Side-chain changes in a nanobody directed at a CdiI immunity protein

The site posed a problem of mixed chemistry. It was a largely helical surface on which alanine, tyrosine, isoleucine and leucine side chains lay among acidic groups and a few arginines and histidines, so a binder had to cover nonpolar patches while accommodating the charges beside them. The target was a CdiI immunity protein domain-containing protein from an unclassified Amycolatopsis, and the binder was a 123-residue nanobody (VHH). All structures and all differences in binding came from computation, and none was measured.

Target sequence: MPMSRHFEDFLTAYCAAEEDLTDTAKILRQHPDSELAQRVRAEIDTVISDRLLTLDDARRLMSRTFRTPAEAAEWLAARRVEWFGP

Starting nanobody sequence: QVQLVESGGGLVQAGGSLRLSCAASESISSFDLVGWFRQAPGPEREFVATIFISSGSTYYRNSVKGRFTISRDNAKNTVYLQMNNMKPEDTAVYYCAAVSVLASSSGGGYFYWGQGTQVTVSS

Predicted complex (target, then binder):
């Protein structure tokens, strides 16, 4: 099952704009009950576990380059912890 | 319902300049970010520039850094994109987008999008 359009839009808007994602993390932590935060939280575990963030999608959506699909998933897993906690 | 209206597009010679405007129907201070995106012939929109409203931080696609500047005028509820030293590869429909943590999905996800303004750079 591919990533949803909403998750792709989130990656493009919130994850392509800044290198360290400080503003994105602050927004998500300050508004954990927002529809945005809840929808991202609901999908992100599947995106990580199923390797749905391909190398081509990372370049296309976020202008980010990874060497392997596992590296992209590990990057996203680190962001999940930063945004939503363990 | 948030409405965004872009203006300022047109035809420009390579090396020239244009200034795009994005007028919002309500206060831009209510958004997390306002950004400019563009779509050349093809299916994908690409990021151009973003301003995060609370922090004031600005970010740019690498290919436009040093040539494009995003700014805002809170009194006019308007975000601008100043495009200098334009190149043919900048040719696209430019869209303004605004995103809010309080946004519902009733407009197609987390984004409020404008209608777009055509920018054409001739060689």
């Amino acid at each position: 099952m591919p990533m949803s359009r909403h998750f792709e839009d989130f990656l493009t808007a919130y994850c392509a704009a800044e290198e360290d994602l400080t503003d994105t993390a602050k927004i998500l932590r300050q508004h954990p009950d927002s529809e945005l935060a809840q929808r991202v939280r609901a999908e992100i575990d599947t995106v990580i576990s199923d390797r749905l963030l391909t190398l081509d999608d990372a370049r296309r959506l976020m202008s980010r380059t990874f060497r392997t699909p596992a590296e992209a998933a590990e990057w996203l897993a680190a962001r999940r912890v930063e945004w939503f906690g363990p | 319902q948030v409405q965004l209206v872009e203006s300022g597009g047109g035809l420009v010679q390579a090396g020239g300049s244009l200034r795009l405007s994005c007028a919002a129907s309500e206060s831009i201070s209510s958004f997390d970010l306002v950004g400019w995106f563009r779509q050349a012939p093809g299916p994908e929109r690409e990021f151009v520039a973003t301003i995060f409203i609370s922090s004031g931080s600005t970010y740019y696609r690498n290919s436009v850094k040093g040539r494009f500047t995003i700014s805002r005028d809170n009194a006019k509820n308007t975000v601008y994109l100043q495009m200098n030293n334009m190149k043919p590869e900048d040719t696209a429909v430019y869209y303004c987008a605004a995103v809010s943590v309080l946004a519902s999905s009733s407009g197609g996800g987390y984004f409020y999008w404008g209608q777009g303004t055509q920018v054409t750079v001739s060689s």

Residues were numbered sequentially along each chain, without an antibody numbering scheme. Every change was made in the binder, and each mutant was built on and compared with the template, the best design up to that point. In the starting model, the binder's CDR1 loop lay over target Ala13, Tyr14 and Ile27, CDR2 gathered around target Asp23, and CDR3 reached across to target His6, Glu35 and Leu36.

(1) Changing valine 101 to proline and tyrosine 110 to phenylalanine, both in CDR3, was predicted to leave binding about the same. Val101 had rested against target Ile27, His31 and Leu36, whereas proline only grazed Ser34, Glu35 and Leu36. Phe110 kept the tyrosine's contacts with target His6, Leu36 and Arg39 but lost Glu35. The thinner packing carried no evident cost, and the starting design remained the template.

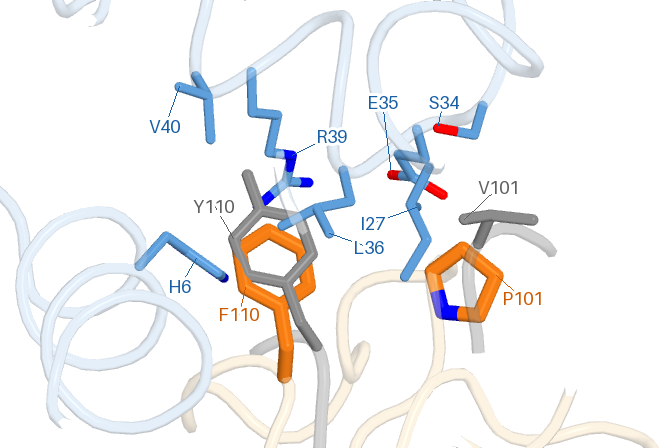
Valine 101 to proline and tyrosine 110 to phenylalanine near target His6, Ile27, Glu35 and Leu36, with old side chains in gray, new ones in orange and target residues in blue. Only one of the repeated predictions is pictured each time, with dashes for its possible hydrogen bonds; some don't hold up in repeat predictions, and the text doesn't count them.

(2) The mutant combining serine 55 to alanine in CDR2 with tyrosine 110 to phenylalanine had a predicted affinity similar to the template's. Alanine could not make the serine's hydrogen bond to target Asp23, and Phe110 now contacted only target Glu35. Other CDR2 hydroxyls around Asp23 may have made this one dispensable. Neither change was kept.

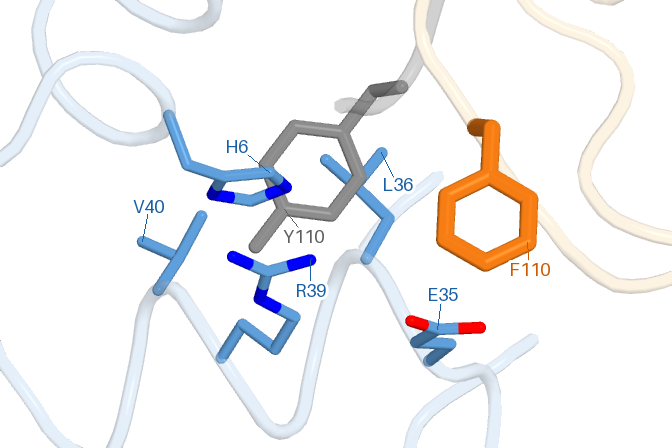
Tyrosine 110 to phenylalanine beside target His6, Glu35, Leu36 and Arg39.

(3) Applied to this binder, threonine 58 to lysine in CDR2 was predicted to be beneficial. Neither side chain made a persistent contact with the target, although binder Phe37 in the framework gained one with target Ala13. Added positive charge might suit an acidic target, but the contacts did not explain the gain. This mutant became the template.

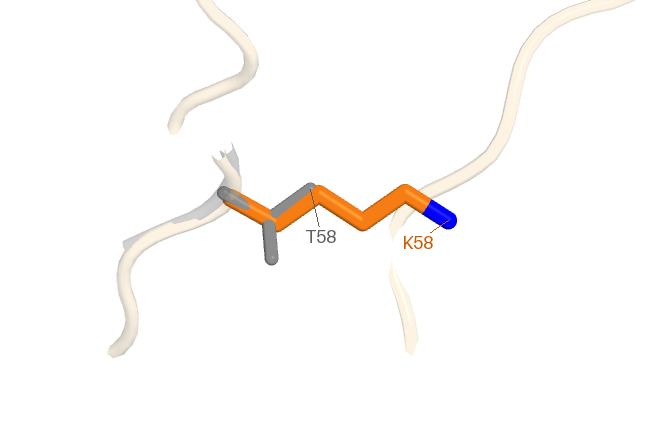
Threonine 58 to lysine, with no target residue close enough to be drawn.

(4) Leucine 33 to arginine in CDR1 was classed by the prediction as strongly affinity-reducing. Leucine had covered target Ala13 and Tyr14, and with arginine no reliable binding arrangement emerged. A long, charged side chain was probably a poor match for this nonpolar patch, where it would have to shed water. Leu33 was retained.

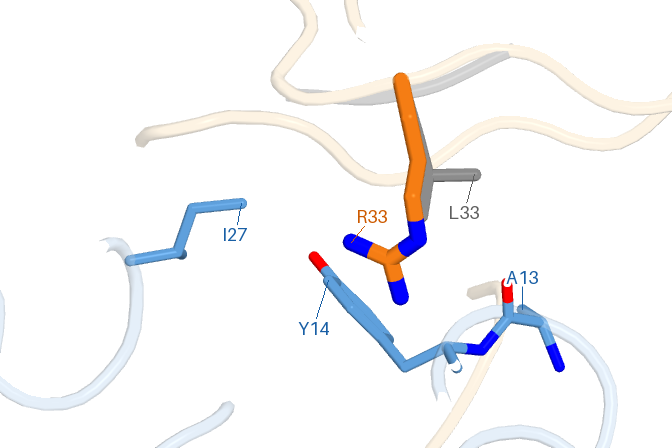
Leucine 33 to arginine, overlaid on the template's pose, near target Ala13, Tyr14 and Ile27.

(5) With leucine 33 to arginine and serine 55 to glycine together, the complex was expected to be far less stable. The template's contacts with target Ala13 and Tyr14 and its Ser55 hydrogen bond to target Asp23 had no counterpart, since the mutant could not be placed with confidence. Arginine alone had been enough for such a loss, so little could be learned about glycine. Both were discarded.

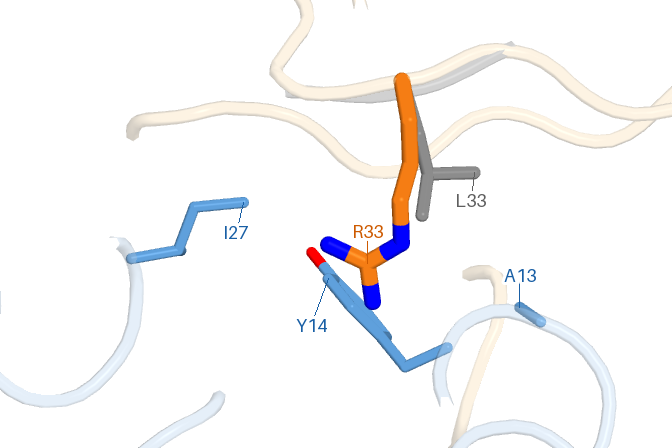
Leucine 33 to arginine, superimposed on the template's pose, with target Ala13, Tyr14 and Ile27.

(6) Tyrosine 110 to glycine left modelled binding essentially unchanged. The tyrosine had hydrogen-bonded to target His6 and lain against Glu35 and Leu36, while glycine merely brushed Glu35. Binder Leu33 also lost target Ala13, and binder Arg61 lost a hydrogen bond to target Ser63. However, the backbone of binder Gly109 formed hydrogen bonds to His6 and Glu35, suggesting that this glycine-rich loop could compensate for a missing ring. The template was unchanged.

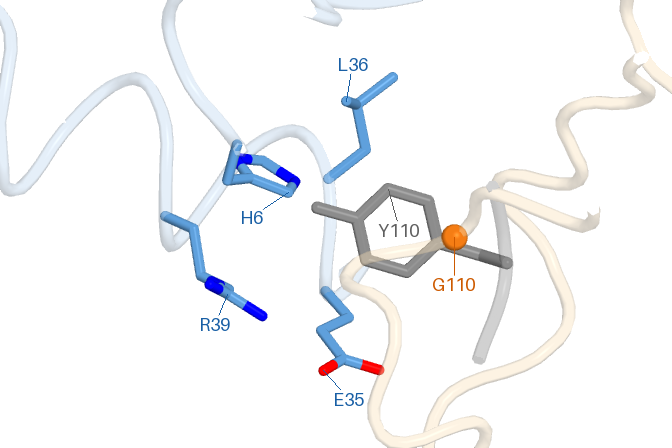
Tyrosine 110 to glycine near target His6, Glu35, Leu36 and Arg39.

(7) The CDR3 mutant carrying valine 99 to isoleucine, leucine 102 to valine and tyrosine 110 to histidine had a much lower computed affinity. Ile99 added target Ala13 to the existing Tyr14 contact, but Val102 left target His31 and only skimmed Ser34 and Glu35. His110 kept the tyrosine's packing partners without its hydrogen bond to target His6, and the salt bridge from binder Glu44 to target Arg60 disappeared. The loss could not be assigned to one change, and none was kept.

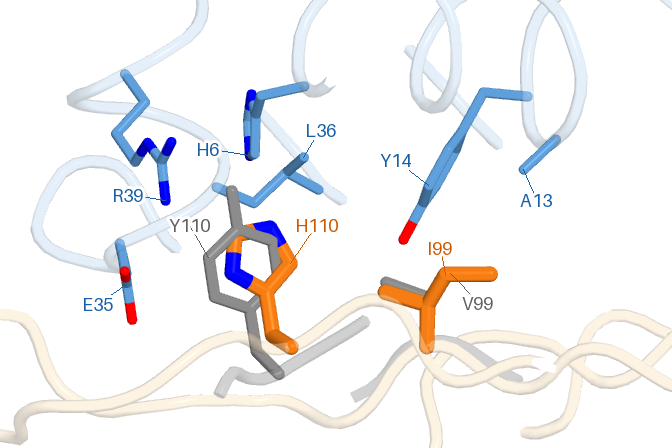
Tyrosine 110 to histidine and valine 99 to isoleucine, with target His6, Ala13, Tyr14, Glu35 and Leu36.

(8) Serine 57 to asparagine in CDR2 and valine 99 to proline in CDR3 were together predicted to benefit binding. Ser57 had made only marginal contact with target Asp23 in this template, and the longer amide reached it with a hydrogen bond. Proline kept the valine's contact with target Tyr14 and may have stiffened the base of CDR3. Binder Ser105 gained backbone and side-chain hydrogen bonds to target Glu35, while Leu33 lost target Ala13. The two contributions were not separated, and both changes entered the template.

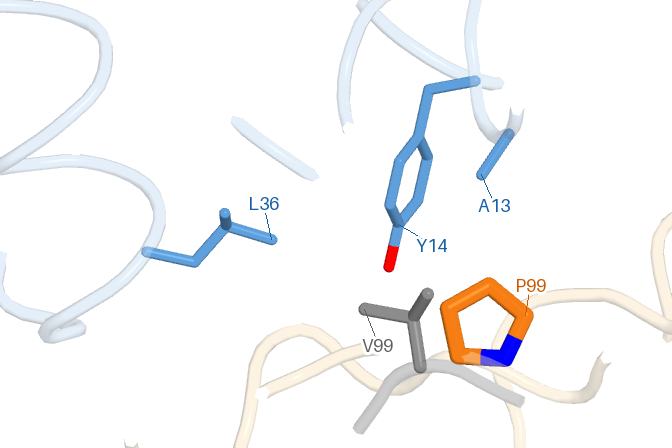
Valine 99 to proline beside target Ala13, Tyr14 and Leu36.

(9) The combination of phenylalanine 52 to leucine, tyrosine 110 to isoleucine and phenylalanine 111 to tyrosine was predicted to reduce affinity sharply. In the template, Phe52 of CDR2 had covered target Asp23 and Ile27, Tyr110 had hydrogen-bonded to target Glu35 and Arg39, and Phe111 had sat against target Asp9, Phe10, Ala13 and Tyr14. The mutant gave no dependable model of the complex. Losing the ring at 52 or burying a hydroxyl at 111 were possible causes, neither tested alone. The changes were dropped.

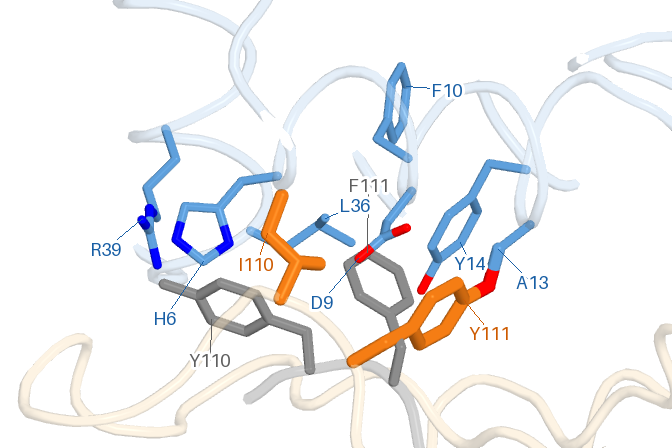
Phenylalanine 111 to tyrosine and tyrosine 110 to isoleucine near target His6, Asp9, Phe10, Ala13, Tyr14 and Leu36.

(10) With tyrosine 110 to phenylalanine alone, the complex was expected to be about as stable as before. The ring still met target His6, Glu35, Leu36 and Arg39, but the hydrogen bonds to Glu35 and Arg39 were gone. Those bonds apparently added little, perhaps because water could satisfy the same groups. The template kept its tyrosine.

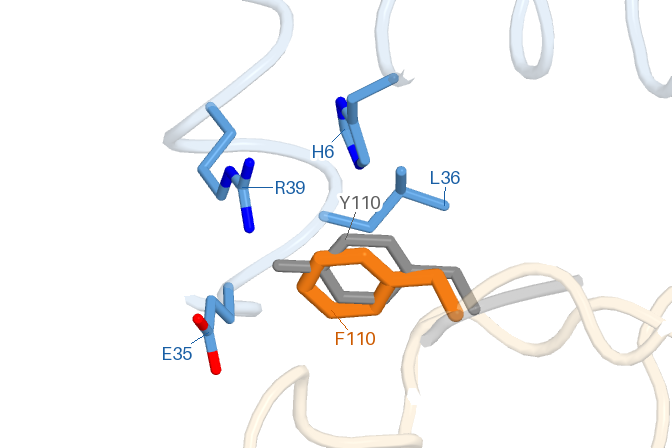
Tyrosine 110 to phenylalanine among target His6, Glu35, Leu36 and Arg39.

(11) Phenylalanine 52 to tryptophan weakened predicted binding. The larger ring kept target Asp23 and Ile27 and also reached Tyr14 and Thr24, while binder Tyr110 lost contact with target Arg39. Broader contact therefore brought no benefit, possibly because the indole was too bulky to fit without disturbing the rest of the interface. Phe52 stayed.

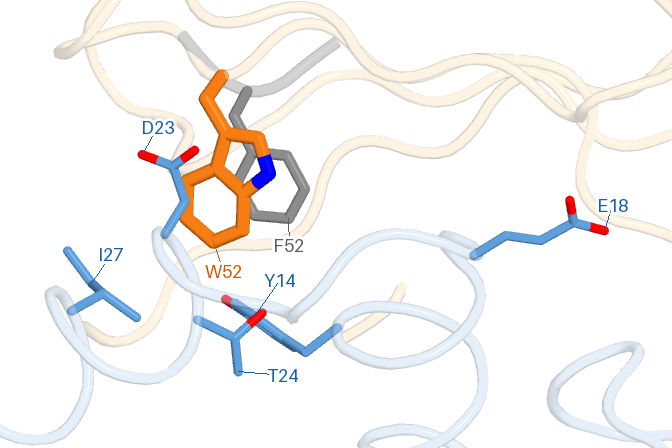
Phenylalanine 52 to tryptophan, with target Tyr14, Asp23, Thr24 and Ile27.

(12) For the mutant with serine 55 to arginine, serine 100 to alanine and leucine 102 to methionine, computed affinity was lower than the template's. Arg55 replaced the hydrogen bond to target Asp23 with a salt bridge, but came close to the like charge of target Lys26. In CDR3, position 100 lost its light contact with target Tyr14, and position 102 lost target His31. Binder Val101 also left target Ile27 and His31, and the Ser105 backbone released target Glu35. Repulsion or the loosened loop could have outweighed the salt bridge, and the mutant was set aside.

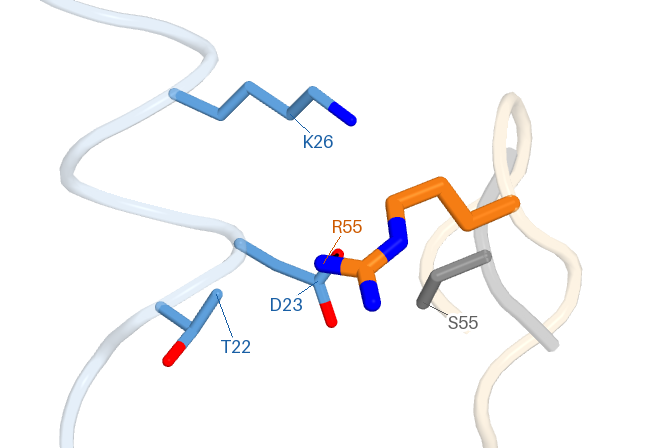
Serine 55 to arginine near target Thr22, Asp23 and Lys26.

(13) Leucine 33 to arginine, lysine 58 to threonine and tyrosine 110 to phenylalanine were jointly predicted to be highly detrimental. In place of the leucine's simple contact with target Tyr14, Arg33 lay against Ala13 and Tyr14, hydrogen-bonded to the Ala13 backbone and formed a salt bridge with Glu19. Position 58 remained out of contact, Phe110 lacked the tyrosine's hydrogen bonds, and binder Tyr59 gained target Asp20. Given mutants 4 and 10, arginine was the likeliest cause despite its polar partners, although reversing the change at 58 may have contributed. Nothing was carried forward.

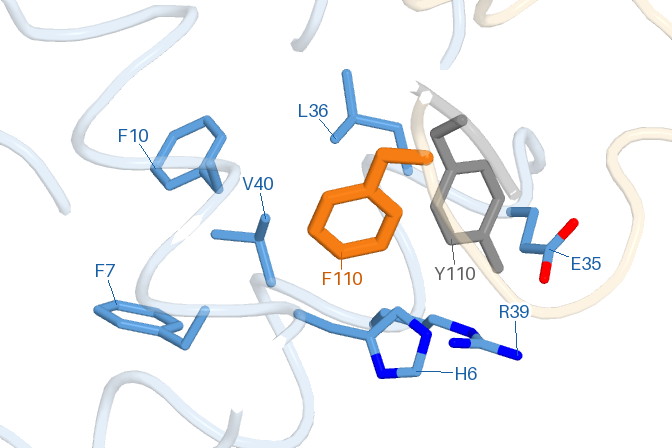
Tyrosine 110 to phenylalanine near target His6, Phe10, Glu35, Leu36 and Arg39.

(14) Tyrosine 59 to tryptophan in CDR2, paired with leucine 102 to phenylalanine, was classed as affinity-reducing in the prediction. Trp59 kept target Ala17 and added Glu18, but lost the tyrosine's hydrogen bond to Asp23. Phe102 still contacted target His31, while hydrogen bonds to target Glu35 from the Ser105 backbone and Tyr110 disappeared. The missing hydroxyl at 59 was a plausible, though not isolated, cause. The template was retained.

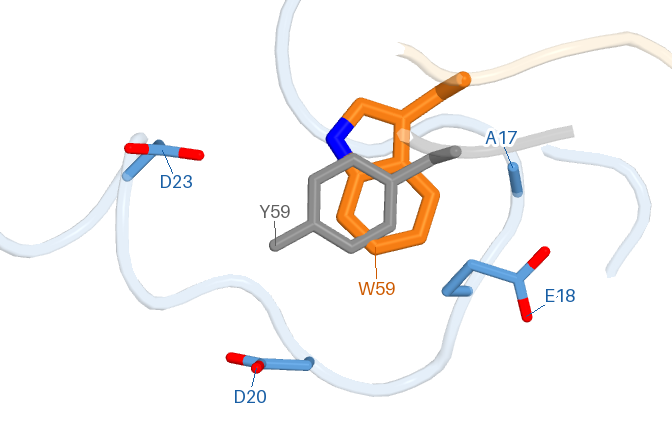
Tyrosine 59 to tryptophan beside target Ala17, Glu18, Asp20 and Asp23.

(15) With phenylalanine 52 to tyrosine, tyrosine 59 to isoleucine and leucine 102 to threonine, the modelled complex was much less stable. Tyr52 preserved the contacts with target Asp23 and Ile27. Ile59 gave up target Ala17 and the Asp23 hydrogen bond for the acidic Glu18 and Glu19, unlikely partners for a hydrocarbon side chain, and Thr102 scarcely reached target His31. Binder Phe47, Ser105 and Tyr110 also lost interactions with target Ala17, Glu35 and Arg39, respectively. The damage may have been shared among the changes, and none was adopted.

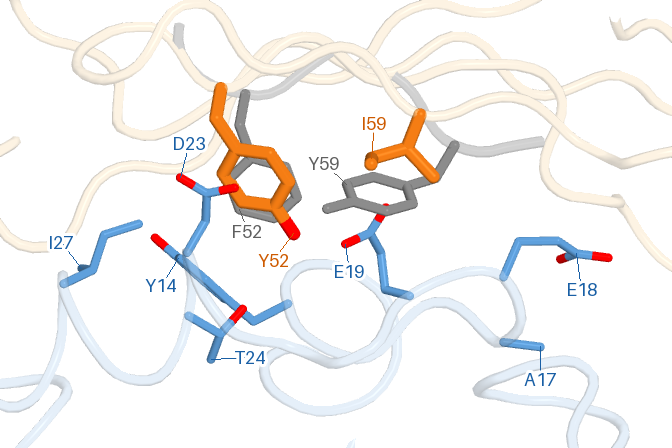
Phenylalanine 52 to tyrosine and tyrosine 59 to isoleucine, with target Ala17, Glu18, Glu19, Asp23 and Ile27.

(16) Phenylalanine 111 to leucine made no clear difference to predicted binding. Leucine kept target Asp9 and Ala13 and exchanged Phe10 and Tyr14 for Thr12, while binder Thr50 gained target Ala17. A smaller nonpolar side chain seemed sufficient against this helix. The template stayed as it was.

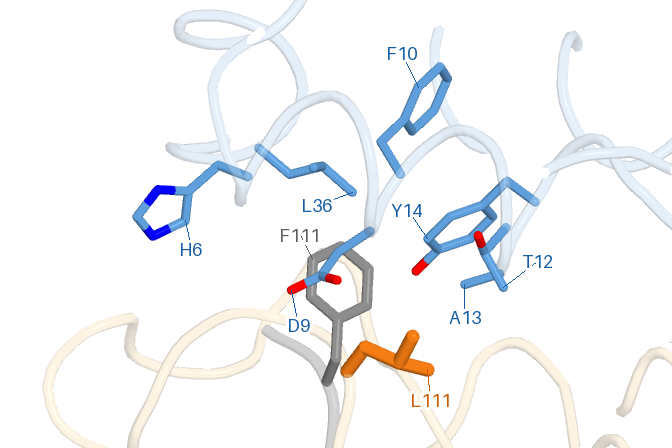
Phenylalanine 111 to leucine near target Asp9, Phe10, Thr12, Ala13 and Tyr14.

(17) The mutant combining serine 105 to threonine, tyrosine 110 to phenylalanine and phenylalanine 111 to leucine had a higher predicted affinity than the template. Thr105 kept the side-chain hydrogen bond to target Glu35 and added packing there, though the backbone bond was lost. Leu111 retained target Asp9 and Ala13, and Phe110 left Glu35 and Arg39 for Asp9, Phe10 and Tyr14 while keeping His6 and Leu36. The backbone of binder Phe47 also gained a hydrogen bond to target Ser63. Because the changes at 110 and 111 had each been neutral alone, the gain may have come from threonine, from leucine making room for the neighboring ring, or from both. All three were kept.

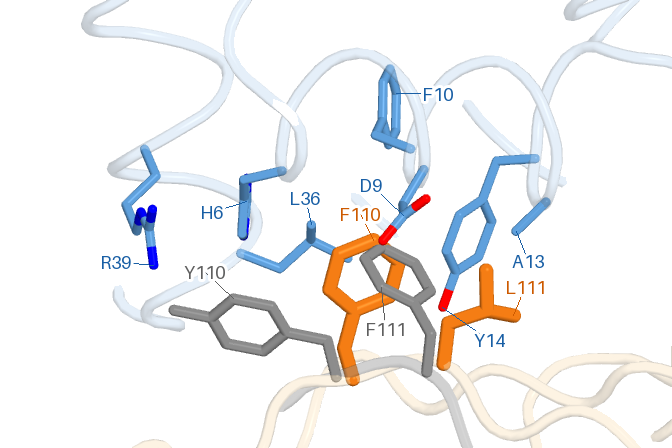
Tyrosine 110 to phenylalanine and phenylalanine 111 to leucine among target His6, Asp9, Phe10, Ala13, Tyr14 and Leu36.

Mutant 17 was the best design overall. It differed from the start at Asn57, Lys58, Pro99, Thr105, Phe110 and Leu111, and was predicted to bind far better, through a confidently modelled interface.

Final nanobody sequence: QVQLVESGGGLVQAGGSLRLSCAASESISSFDLVGWFRQAPGPEREFVATIFISSGNKYYRNSVKGRFTISRDNAKNTVYLQMNNMKPEDTAVYYCAAPSVLASTSGGGFLYWGQGTQVTVSS

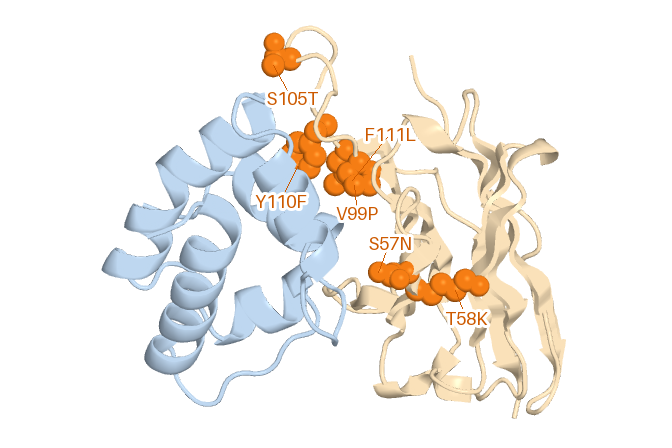
The final complex, with the target in pale blue, the binder in pale orange and the side chains that differ from the start as orange spheres.

Taken together, the predictions favored nonpolar cover for the target's Ala13, Tyr14, Ile27 and Leu36, supplied by binder Leu33, Phe52, Pro99, Val101, Phe110 and Leu111. Binder Asp32 added a hydrogen bond to Tyr14, and framework Phe37, Phe47 and Trp113 extended the cover to target Thr12, Ala16 and Ala17, although these residues were never varied. At the acidic positions, the predictions favored neutral hydrogen-bond donors: binder Asn57 and Tyr59 for target Asp23, supported by the more dispensable Ser55, and Thr105 for target Glu35. Lysine was preferred at 58 for no evident structural reason. Position 110 tolerated even glycine, but the best design had phenylalanine there beside a smaller leucine at 111.

The predictions argued most clearly against arginine at 33 and, less strongly, against tryptophan at 52. Other replacements of Phe52, replacements of Tyr59 or Leu102, and arginine at 55 near target Lys26 also accompanied weaker predicted binding, but only in combination with other changes. Well-fitted nonpolar side chains bordered by neutral donors were favored over added bulk or a new salt bridge for its own sake.